The target was the bacterial transcription elongation factor GreA.

Target sequence: MAVESNGPIPITSVGHERLKEELKRLKTVDRPKVISEIAEARALGDLSENAEYHAAREKQGFIEGRIMELEDKLGRVQIINVGKGRTDRVVFGAMVSLIDVSDDSRGEEKTYRIVGDLEADIKNNAISISSPLAKSLINKTVGDIVTVNLPRGEKYYEVKDIQFLD

Starting minibinder sequence: MTEEERKELYKELMKLYYEEAKNYLKENAEKITDEAYFEAEHLLEKIQNVVEQAERGEGDLKKMLIYAQSLMPRVKYLVDNFQLDQ

Structure prediction before any mutation:
């Protein structure tokens, strides 16, 4: 999704509160801190200044871009209530458990939450509804086989469970 | 610099950010977790969409450039921080 998308952006209620807190932290803590880090890096010696300066400028780019995205898009979000949607299909807000059923698999299980684009956080297994992985899962039911294409080859996952957490 | 020259520069810079992010992911795709790969691929799609909008003459080119510029470090972050075990 590009910055210029005009449609409403789905978000969970919890995610909405988290994004507002993230925006506040970015503006009041992270931005001032990285500005200070840049100033410190310029005050250091030649080689140390160069490496630390470039790292700090890269971090600043991330911070400023994220602030811009949140300021632009938070006014357009639509909070989606997922607790009453008892469905047997993967939809927005679902917590989906997958089991690797590829030929040489150990049967590893992975669990993802399908969230809004602004809430994606792979560290916590939250994937965007707009991502290729989530798109392959939408409308699937327990027992369905999903094929995902990876650089290492195709993998096959079976949808093992679908839950909705509130 | 003319306004038309500036617009073309912005479009070219967006393409350069796309190609840089794409190449970085391609070079490291087999070394990162599946989740990081899918999220990085999603970020590349966002940059590509902005480039395509710019080619159609749509939107605010400066805002779109800043957005594309911000996504490239996120791709690098995913690659650098979600490596598979050695």
């Amino acid at each position: 999704m590009a910055v210029e998308s005009n449609g409403p952006i789905p978000i969970t209620s919890v995610g909405h509160e988290r994004l507002k807190e993230e925006l506040k932290r970015l503006k009041t803590v992270d931005r001032p801190k990285v500005i200070s880090e840049i100033a410190e890096a310029r005050a250091l010696g030649d080689l140390s200044e160069n490496a630390e300066y470039h790292a700090a400028r890269e971090k600043q780019g991330f911070i400023e871009g994220r602030i811009m995205e949140l300021e632009d898009k938070l006014g357009r979000v639509q909070i989606i209530n997922v607790g009453k949607g008892r469905t047997d299909r993967v939809v927005f807000g679902a917590m989906v458990s997958l089991i690797d059923v590829s030929d040489d698999s150990r049967g590893e299980e992975k669990t993802y939450r399908i969230v809004g684009d602004l809430e994606a956080d792979i560290k916590n297994n939250a994937i965007s509804i707009s991502s290729p992985l989530a798109k392959s899962l939408i409308n699937k039911t327990v027992g369905d086989i999903v094929t995902v294409n990876l650089p290492r080859g195709e993998k096959y996952y079976e949808v093992k469970d679908i839950q909705f957490l509130d | 610099m003319t306004e038309e020259e500036r617009k073309e520069l912005y479009k070219e810079l967006m393409k350069l950010y796309y190609e840089e992010a794409k190449n970085y992911l391609k070079e490291n795709a087999e070394k990162i977790t599946d989740e990081a790969y899918f999220e990085a691929e999603h970020l590349l799609e966002k940059i590509q969409n902005v480039v395509e909008q710019a080619e159609r003459g749509e939107g605010d080119l400066k805002k779109m450039l800043i957005y594309a510029q911000s996504l490239m470090p996120r791709v690098k972050y995913l690659v650098d921080n979600f490596q598979l075990d050695q």

All structures and binding outcomes described here were predicted by computation, and none was measured in an experiment.

## Trial 1: Arg74→Asn

Arg74→Asn was predicted to underperform the starting sequence, which remained the working design. In the binder's third helix, Arg74 had rested against the target's Phe62 and formed a salt bridge with its Glu69, despite the nearby positive charge of target Arg66. With asparagine, no reliable bound arrangement emerged. Arginine offers a long, partly nonpolar stem and a charged tip, and the short, neutral replacement probably could do neither job.

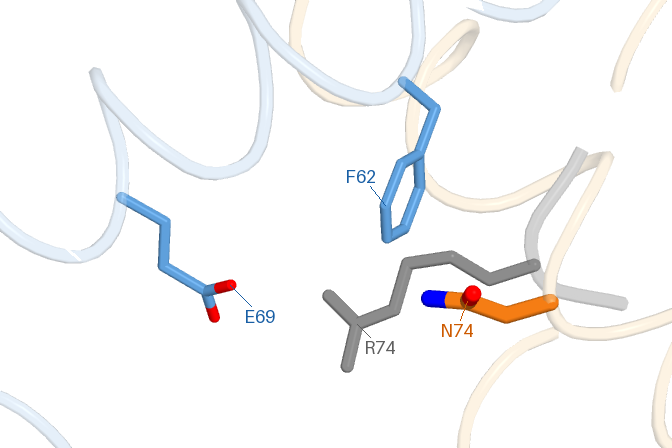
Arg74→Asn beside target Phe62 and Glu69, with the old side chain in gray, the new one in orange and target residues in blue. In every panel, a dashed line is a polar contact in that particular model; the description keeps to bonds found in a majority of the models.

## Trial 2: Ser70→Glu

One would expect the Ser70→Glu variant to bind more weakly than the working design, so serine stayed. One turn from Arg74, binder Ser70 had sat against Gly65 in a target helix, whereas the glutamate variant could not be placed on the target with confidence. Because glycine has no side chain, a partner helix can approach it closely. A larger residue may have spoiled that fit, and its negative charge may also have been unwelcome near target Glu69.

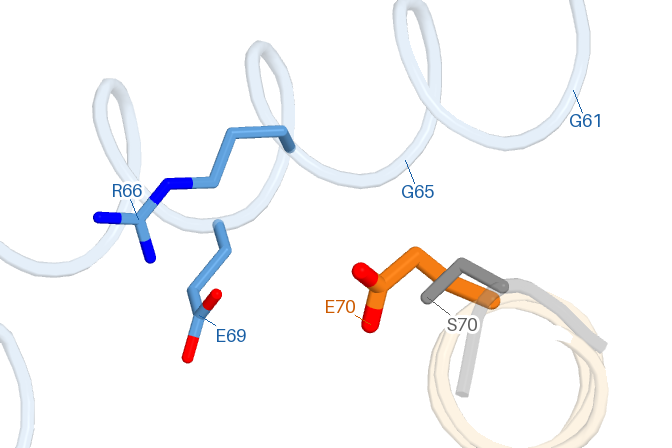
Ser70→Glu with target Gly61, Gly65, Arg66 and Glu69.

## Trial 3: Ala36→Asn

On this prediction, Ala36→Asn would weaken binding, and it was dropped. Ala36, in the binder's second helix, had only grazed target Ile122, yet replacing it left the modelled complex uncertain. So faint a contact did not explain the result. Asparagine is more polar than alanine and less suited to helices, so it may have unsettled the binder itself.

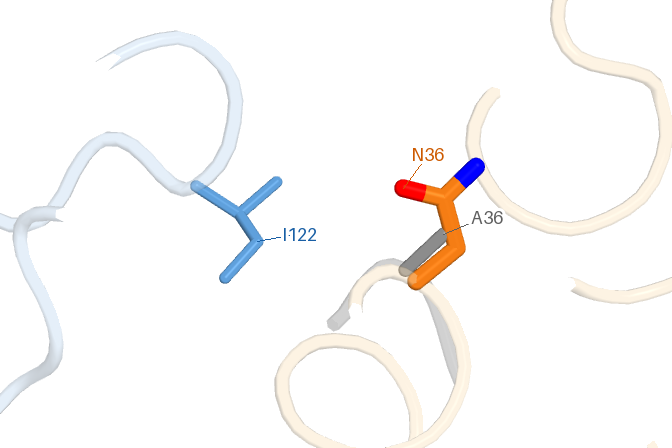
Ala36→Asn near target Ile122.

## Trial 4: Asp60→Asn

There was reason to expect that Asp60→Asn would leave binding about the same. Neither residue made lasting contact with the target from this binder loop, which probably made the charge dispensable. Elsewhere, binder Tyr37 picked up packing against target Leu150, with no evident benefit. The working design kept Asp60.

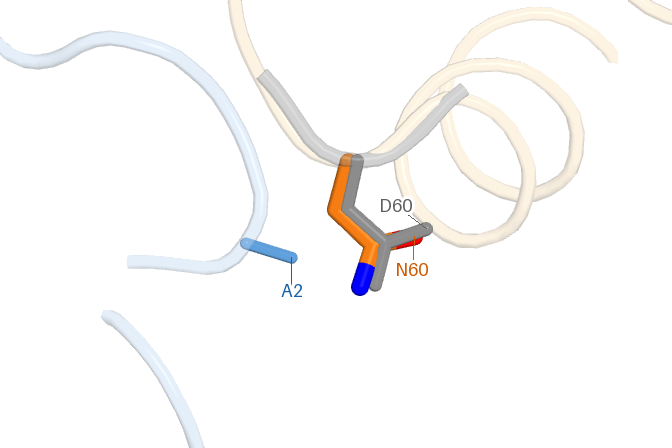
Asp60→Asn with target Ala2.

## Trial 5: Phe38→Glu

Modelling suggested that Phe38→Glu hindered recognition of the target, and the edit was discarded. From the binder's second helix, Phe38 had nestled against a hydrophobic patch formed by target Leu133, Val148 and Leu150. The glutamate variant yielded no dependable complex. The likely cause was the loss of a broad nonpolar ring, compounded by the cost of taking a charge out of water and setting it among greasy side chains.

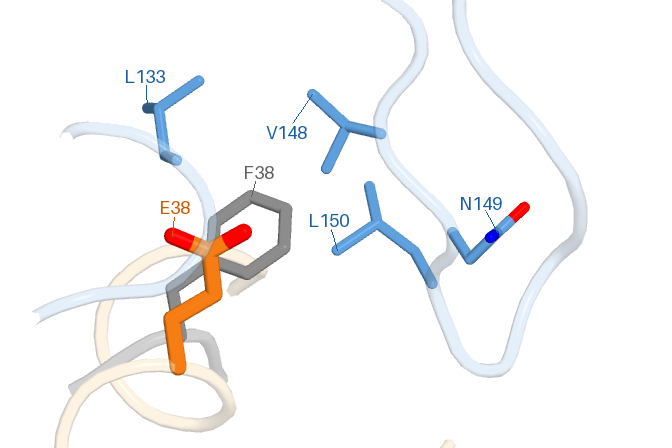
Phe38→Glu with target Leu133, Val148, Asn149 and Leu150.

## Trial 6: Thr33→Glu

Thr33→Glu was predicted to outperform the working design and was carried forward. Position 33 lay in the loop just before the binder's second helix, and neither side chain touched the target consistently. Nearby, binder Asp34 gained packing against target Lys155, and binder Tyr37 against target Leu150.

The Tyr37 contact had also appeared in trial 4 without helping, so it was a poor explanation on its own. Glutamate may have adjusted the start of the helix or complemented the positive target residues around Asp34, but any such effect was indirect.

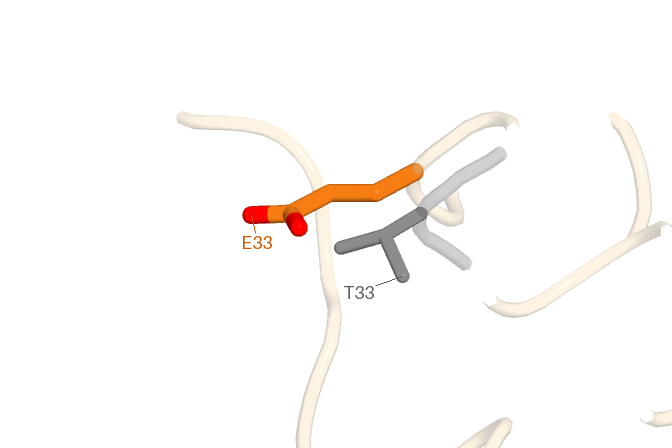
Thr33→Glu, with no target residue close enough to be drawn.

## Trial 7: Glu35→Ala

One would expect the Glu35→Ala variant to bind more tightly, and it became the working design. Glu35, early in the binder's second helix, had formed a salt bridge with target Lys110, donated or accepted a hydrogen bond at target Tyr112, and packed against Tyr112 and Ile122. Alanine kept only the Tyr112 packing. Binder Glu30 also lost its packing against target Pro151, as did binder Tyr67 against target Met68.

These losses did not account for a gain. Possibly the glutamate's polar bonds had failed to repay the cost of shedding water, while alanine fitted easily and favored the helix. A better-connected side chain was not necessarily a better one.

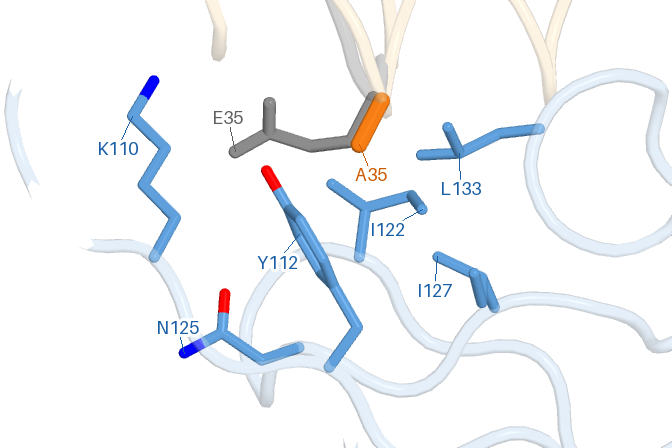
Glu35→Ala with target residues including Lys110, Tyr112 and Ile122.

## Trial 8: His42→Tyr

On this prediction, His42→Tyr would make little difference to binding, so it was not adopted here. In the middle of the binder's second helix, His42 had hydrogen-bonded to target Asp117 and lain against Ser130 and Ser131. Tyrosine, another ring with a polar group, preserved these contacts and added packing against target Asp117 and Ser128.

Binder Glu39 gained a hydrogen bond to target Ser128. However, binder Glu30 lost its backbone hydrogen bond to target Arg152, and binder Lys46 lost its salt bridge to target Asp117. The gains and losses may have cancelled.

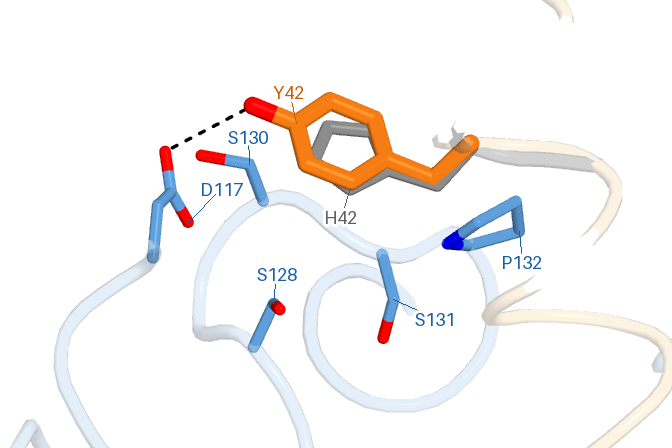
His42→Tyr with target Asp117, Ser128, Ser130, Ser131 and Pro132.

## Trial 9: Asp34→Asn

There was reason to expect that Asp34→Asn would weaken binding, and aspartate was retained. At the start of the binder's second helix, Asp34 had formed salt bridges with target Arg152 and Lys155, hydrogen-bonded to Tyr157, and packed against Leu150 and Lys155. Asparagine still touched Leu150 and hydrogen-bonded to Arg152 and Tyr157, but both salt bridges and the Lys155 packing disappeared.

Since the two side chains are nearly the same shape, the comparison pointed to the negative charge. The same edit had been harmless at position 60, where the charge had no steady target partner.

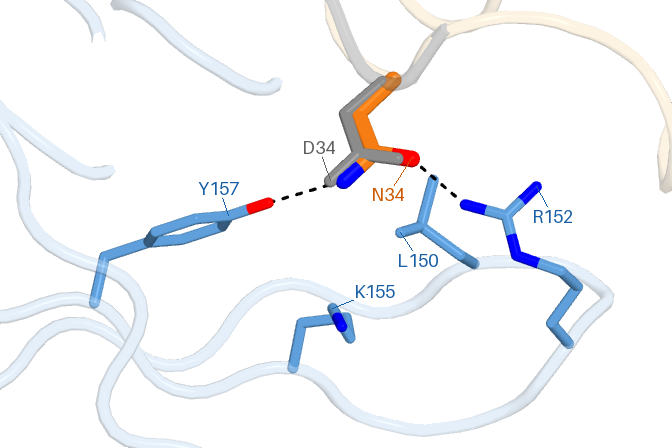
Asp34→Asn with target Leu150, Arg152, Lys155 and Tyr157.

## Trial 10: His42→Tyr + Pro73→Val

Modelling suggested that His42→Tyr + Pro73→Val enhanced recognition of the target, and both edits entered the working design. Tyr42 kept histidine's contacts with target Asp117, Ser130 and Ser131 and added packing against Asp117. In the binder's third helix, Pro73 had only brushed target Phe62, whereas Val73 packed against both Phe62 and Glu58. Binder Lys76 gained a salt bridge to target Glu58, and binder Lys46 exchanged its bridge to target Asp117 for one to Glu69.

His42→Tyr alone had been neutral, so the gain probably came from valine, either by itself or together with tyrosine. Besides offering a branched nonpolar surface, valine restores the backbone hydrogen-bond donor that proline lacks, which may have steadied the helix.

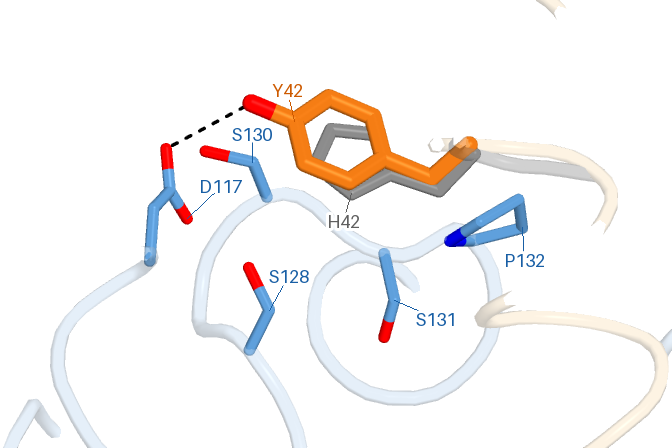
His42→Tyr, one edit of the pair, with target Asp117, Ser128, Ser130, Ser131 and Pro132.

## Trial 11: Glu30→Asp + Gly59→Arg

Glu30→Asp + Gly59→Arg was predicted to roughly match the working design, and neither edit was kept. At the end of the binder's first helix, Glu30 had packed against target Arg152 and made a backbone hydrogen bond to it. The shorter aspartate retained only the packing. Binder loop position 59 had no stable target contact as glycine or arginine, while binder Ala35 gained packing against target Ile122. The lost hydrogen bond seemed either minor or compensated.

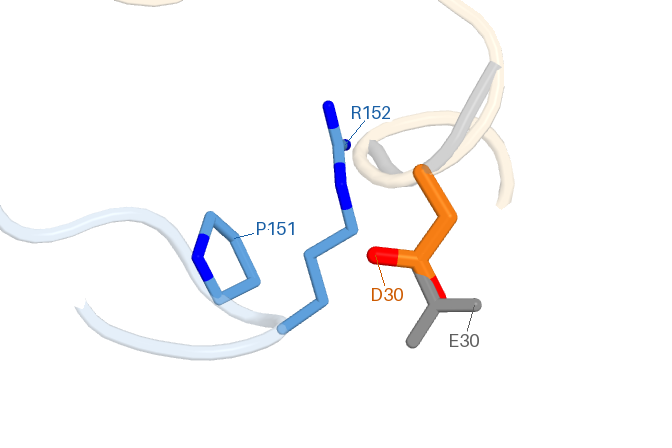
Glu30→Asp with target Pro151 and Arg152.

## Trial 12: Leu65→Ala

One would expect the Leu65→Ala variant to bind about as tightly as the working design, which stayed unchanged. Although it belonged to the binder's third helix, position 65 did not engage the target with either residue. Trimming the side chain therefore removed no interface packing, which probably explained the tolerance.

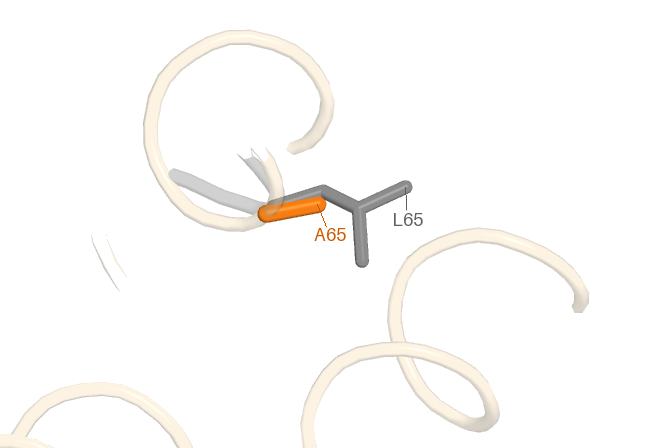
Leu65→Ala, with no target residue near enough to show.

## Trial 13: Ala35→Glu + Gln53→Lys

On this prediction, Ala35→Glu + Gln53→Lys would weaken binding, and the pair was set aside. Where binder Ala35 had touched only target Tyr112, glutamate recovered the Lys110 salt bridge, the Tyr112 hydrogen bond and the Ile122 packing. Later in the same binder helix, Gln53 had hydrogen-bonded to the backbone of target Val3, but lysine merely skimmed the target's first four residues.

The result agreed with the preference for alanine in trial 7. Losing the backbone hydrogen bond could also have contributed, and this trial could not separate the two effects.

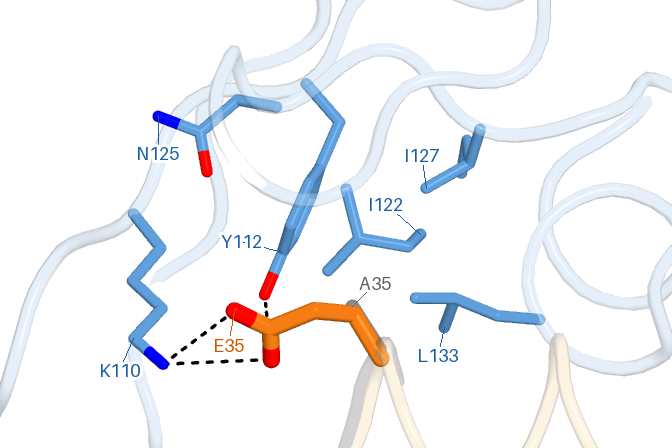
Ala35→Glu with target residues including Lys110, Tyr112 and Ile122.

## Trial 14: Phe38→Leu + Ser70→Ile

There was reason to expect that Phe38→Leu + Ser70→Ile would make binding weaker, so both original residues stayed. Binder Leu38 kept phenylalanine's packing against target Pro132, Leu133, Val148 and Leu150 but no longer reached Asn149. Binder Ile70, like serine, lay against target Gly65.

Around position 70, binder Ile66 lost its packing against target Glu64, and binder Tyr67 lost a hydrogen bond to target Glu69 while gaining packing against Lys73. Binder Lys46 switched its salt bridge from target Glu69 to Asp117. Bulky isoleucine may have nudged the helices apart, or leucine may have covered its patch less fully. Both readings fitted the earlier glutamate trials at these positions, but neither edit was tested alone.

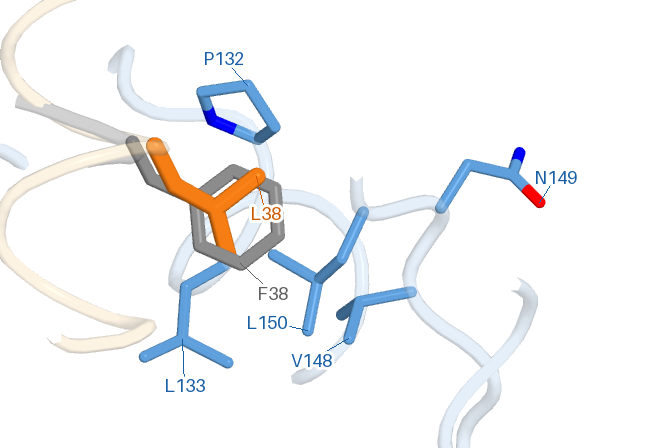
Phe38→Leu with target Pro132, Leu133, Val148, Asn149 and Leu150.

## Trial 15: Lys15→Arg

Modelling suggested that Lys15→Arg had little effect on recognition of the target, and lysine was kept. Neither residue formed a persistent target contact from this position in the binder's first helix. Exchanging one long, positive side chain for another presumably gave the interface little to respond to.

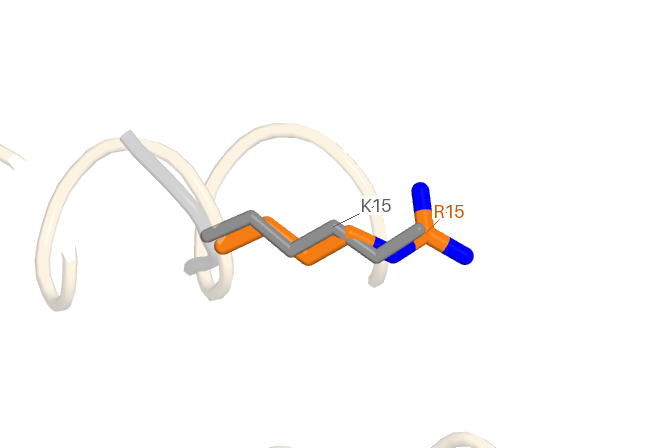
Lys15→Arg, with no target residue close enough to appear.

## Trial 16: Gln53→Glu + Leu84→Tyr

Gln53→Glu + Leu84→Tyr was predicted to perform about as well as the working design and was not carried forward. Binder Glu53 preserved glutamine's hydrogen bond to the backbone of target Val3 and added packing against that residue. Unlike a lysine side chain, both can accept a hydrogen bond. In the binder's tail, Leu84 had made only glancing contact with target Arg152, whereas tyrosine packed against it. The added contacts, taken together, brought no clear advantage.

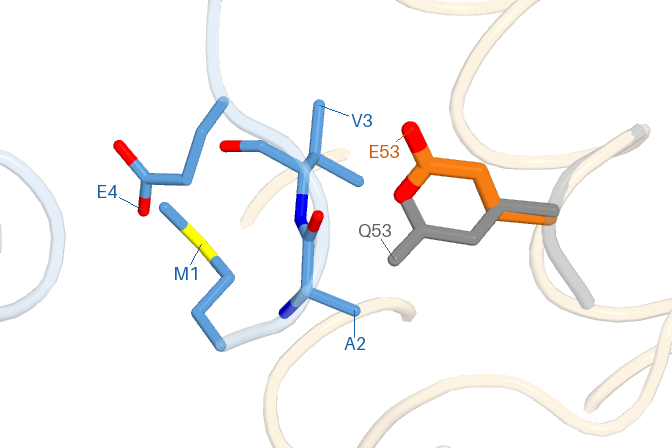
Gln53→Glu with target Met1, Ala2, Val3 and Glu4.

## The resulting design

The best design was the one reached in trial 10, carrying Thr33→Glu + Glu35→Ala + His42→Tyr + Pro73→Val. It was predicted to bind far better than the starting sequence, with a confidently modelled interface.

Final sequence: MTEEERKELYKELMKLYYEEAKNYLKENAEKIEDAAYFEAEYLLEKIQNVVEQAERGEGDLKKMLIYAQSLMVRVKYLVDNFQLDQ

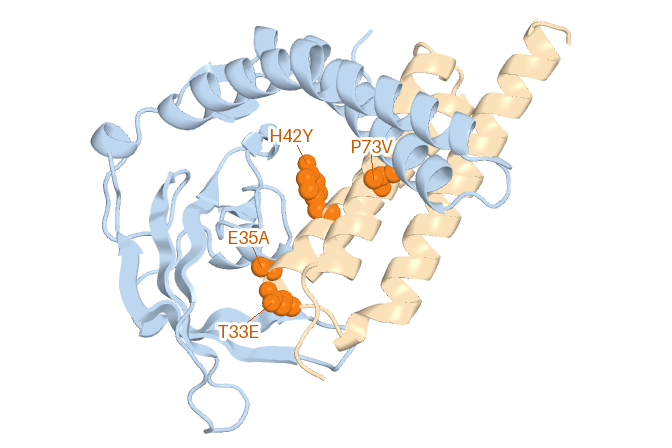
The whole final complex, with the target in pale blue, the binder in pale orange and the side chains that differ from the start as orange spheres.

## What GreA wanted from a binder

On the binder's second helix, the predictions favored a large hydrophobic residue at position 38, with phenylalanine the best of those tried, covering the patch around target Leu133, Val148 and Leu150. They favored a negative charge at 34, facing target Lys155 and Arg152, and small alanine at 35, against target Tyr112. Position 42 accepted histidine or tyrosine, both able to hydrogen-bond to target Asp117. Alanine was preferred to asparagine at 36, and glutamate to threonine in the loop at 33, for reasons the contacts left unclear.

On the third helix, the predictions favored small serine at 70 against target Gly65, and long, positive arginine at 74 to reach target Phe62 and Glu69. Valine at 73, tested only alongside Tyr42, packed against target Glu58 and Phe62. In the final model, binder Lys46 and Lys76 added salt bridges to target Glu69 and Glu58, while binder Tyr67 and Gln53 engaged the target's N-terminal segment.

The changes to avoid, on these predictions, were placing a charge on the hydrophobic patch, neutralizing Asp34 or Arg74, restoring glutamate at 35 and, probably, adding bulk opposite target Gly65. Edits away from the interface mostly changed little, and extra contacts alone were no guarantee of stronger predicted binding.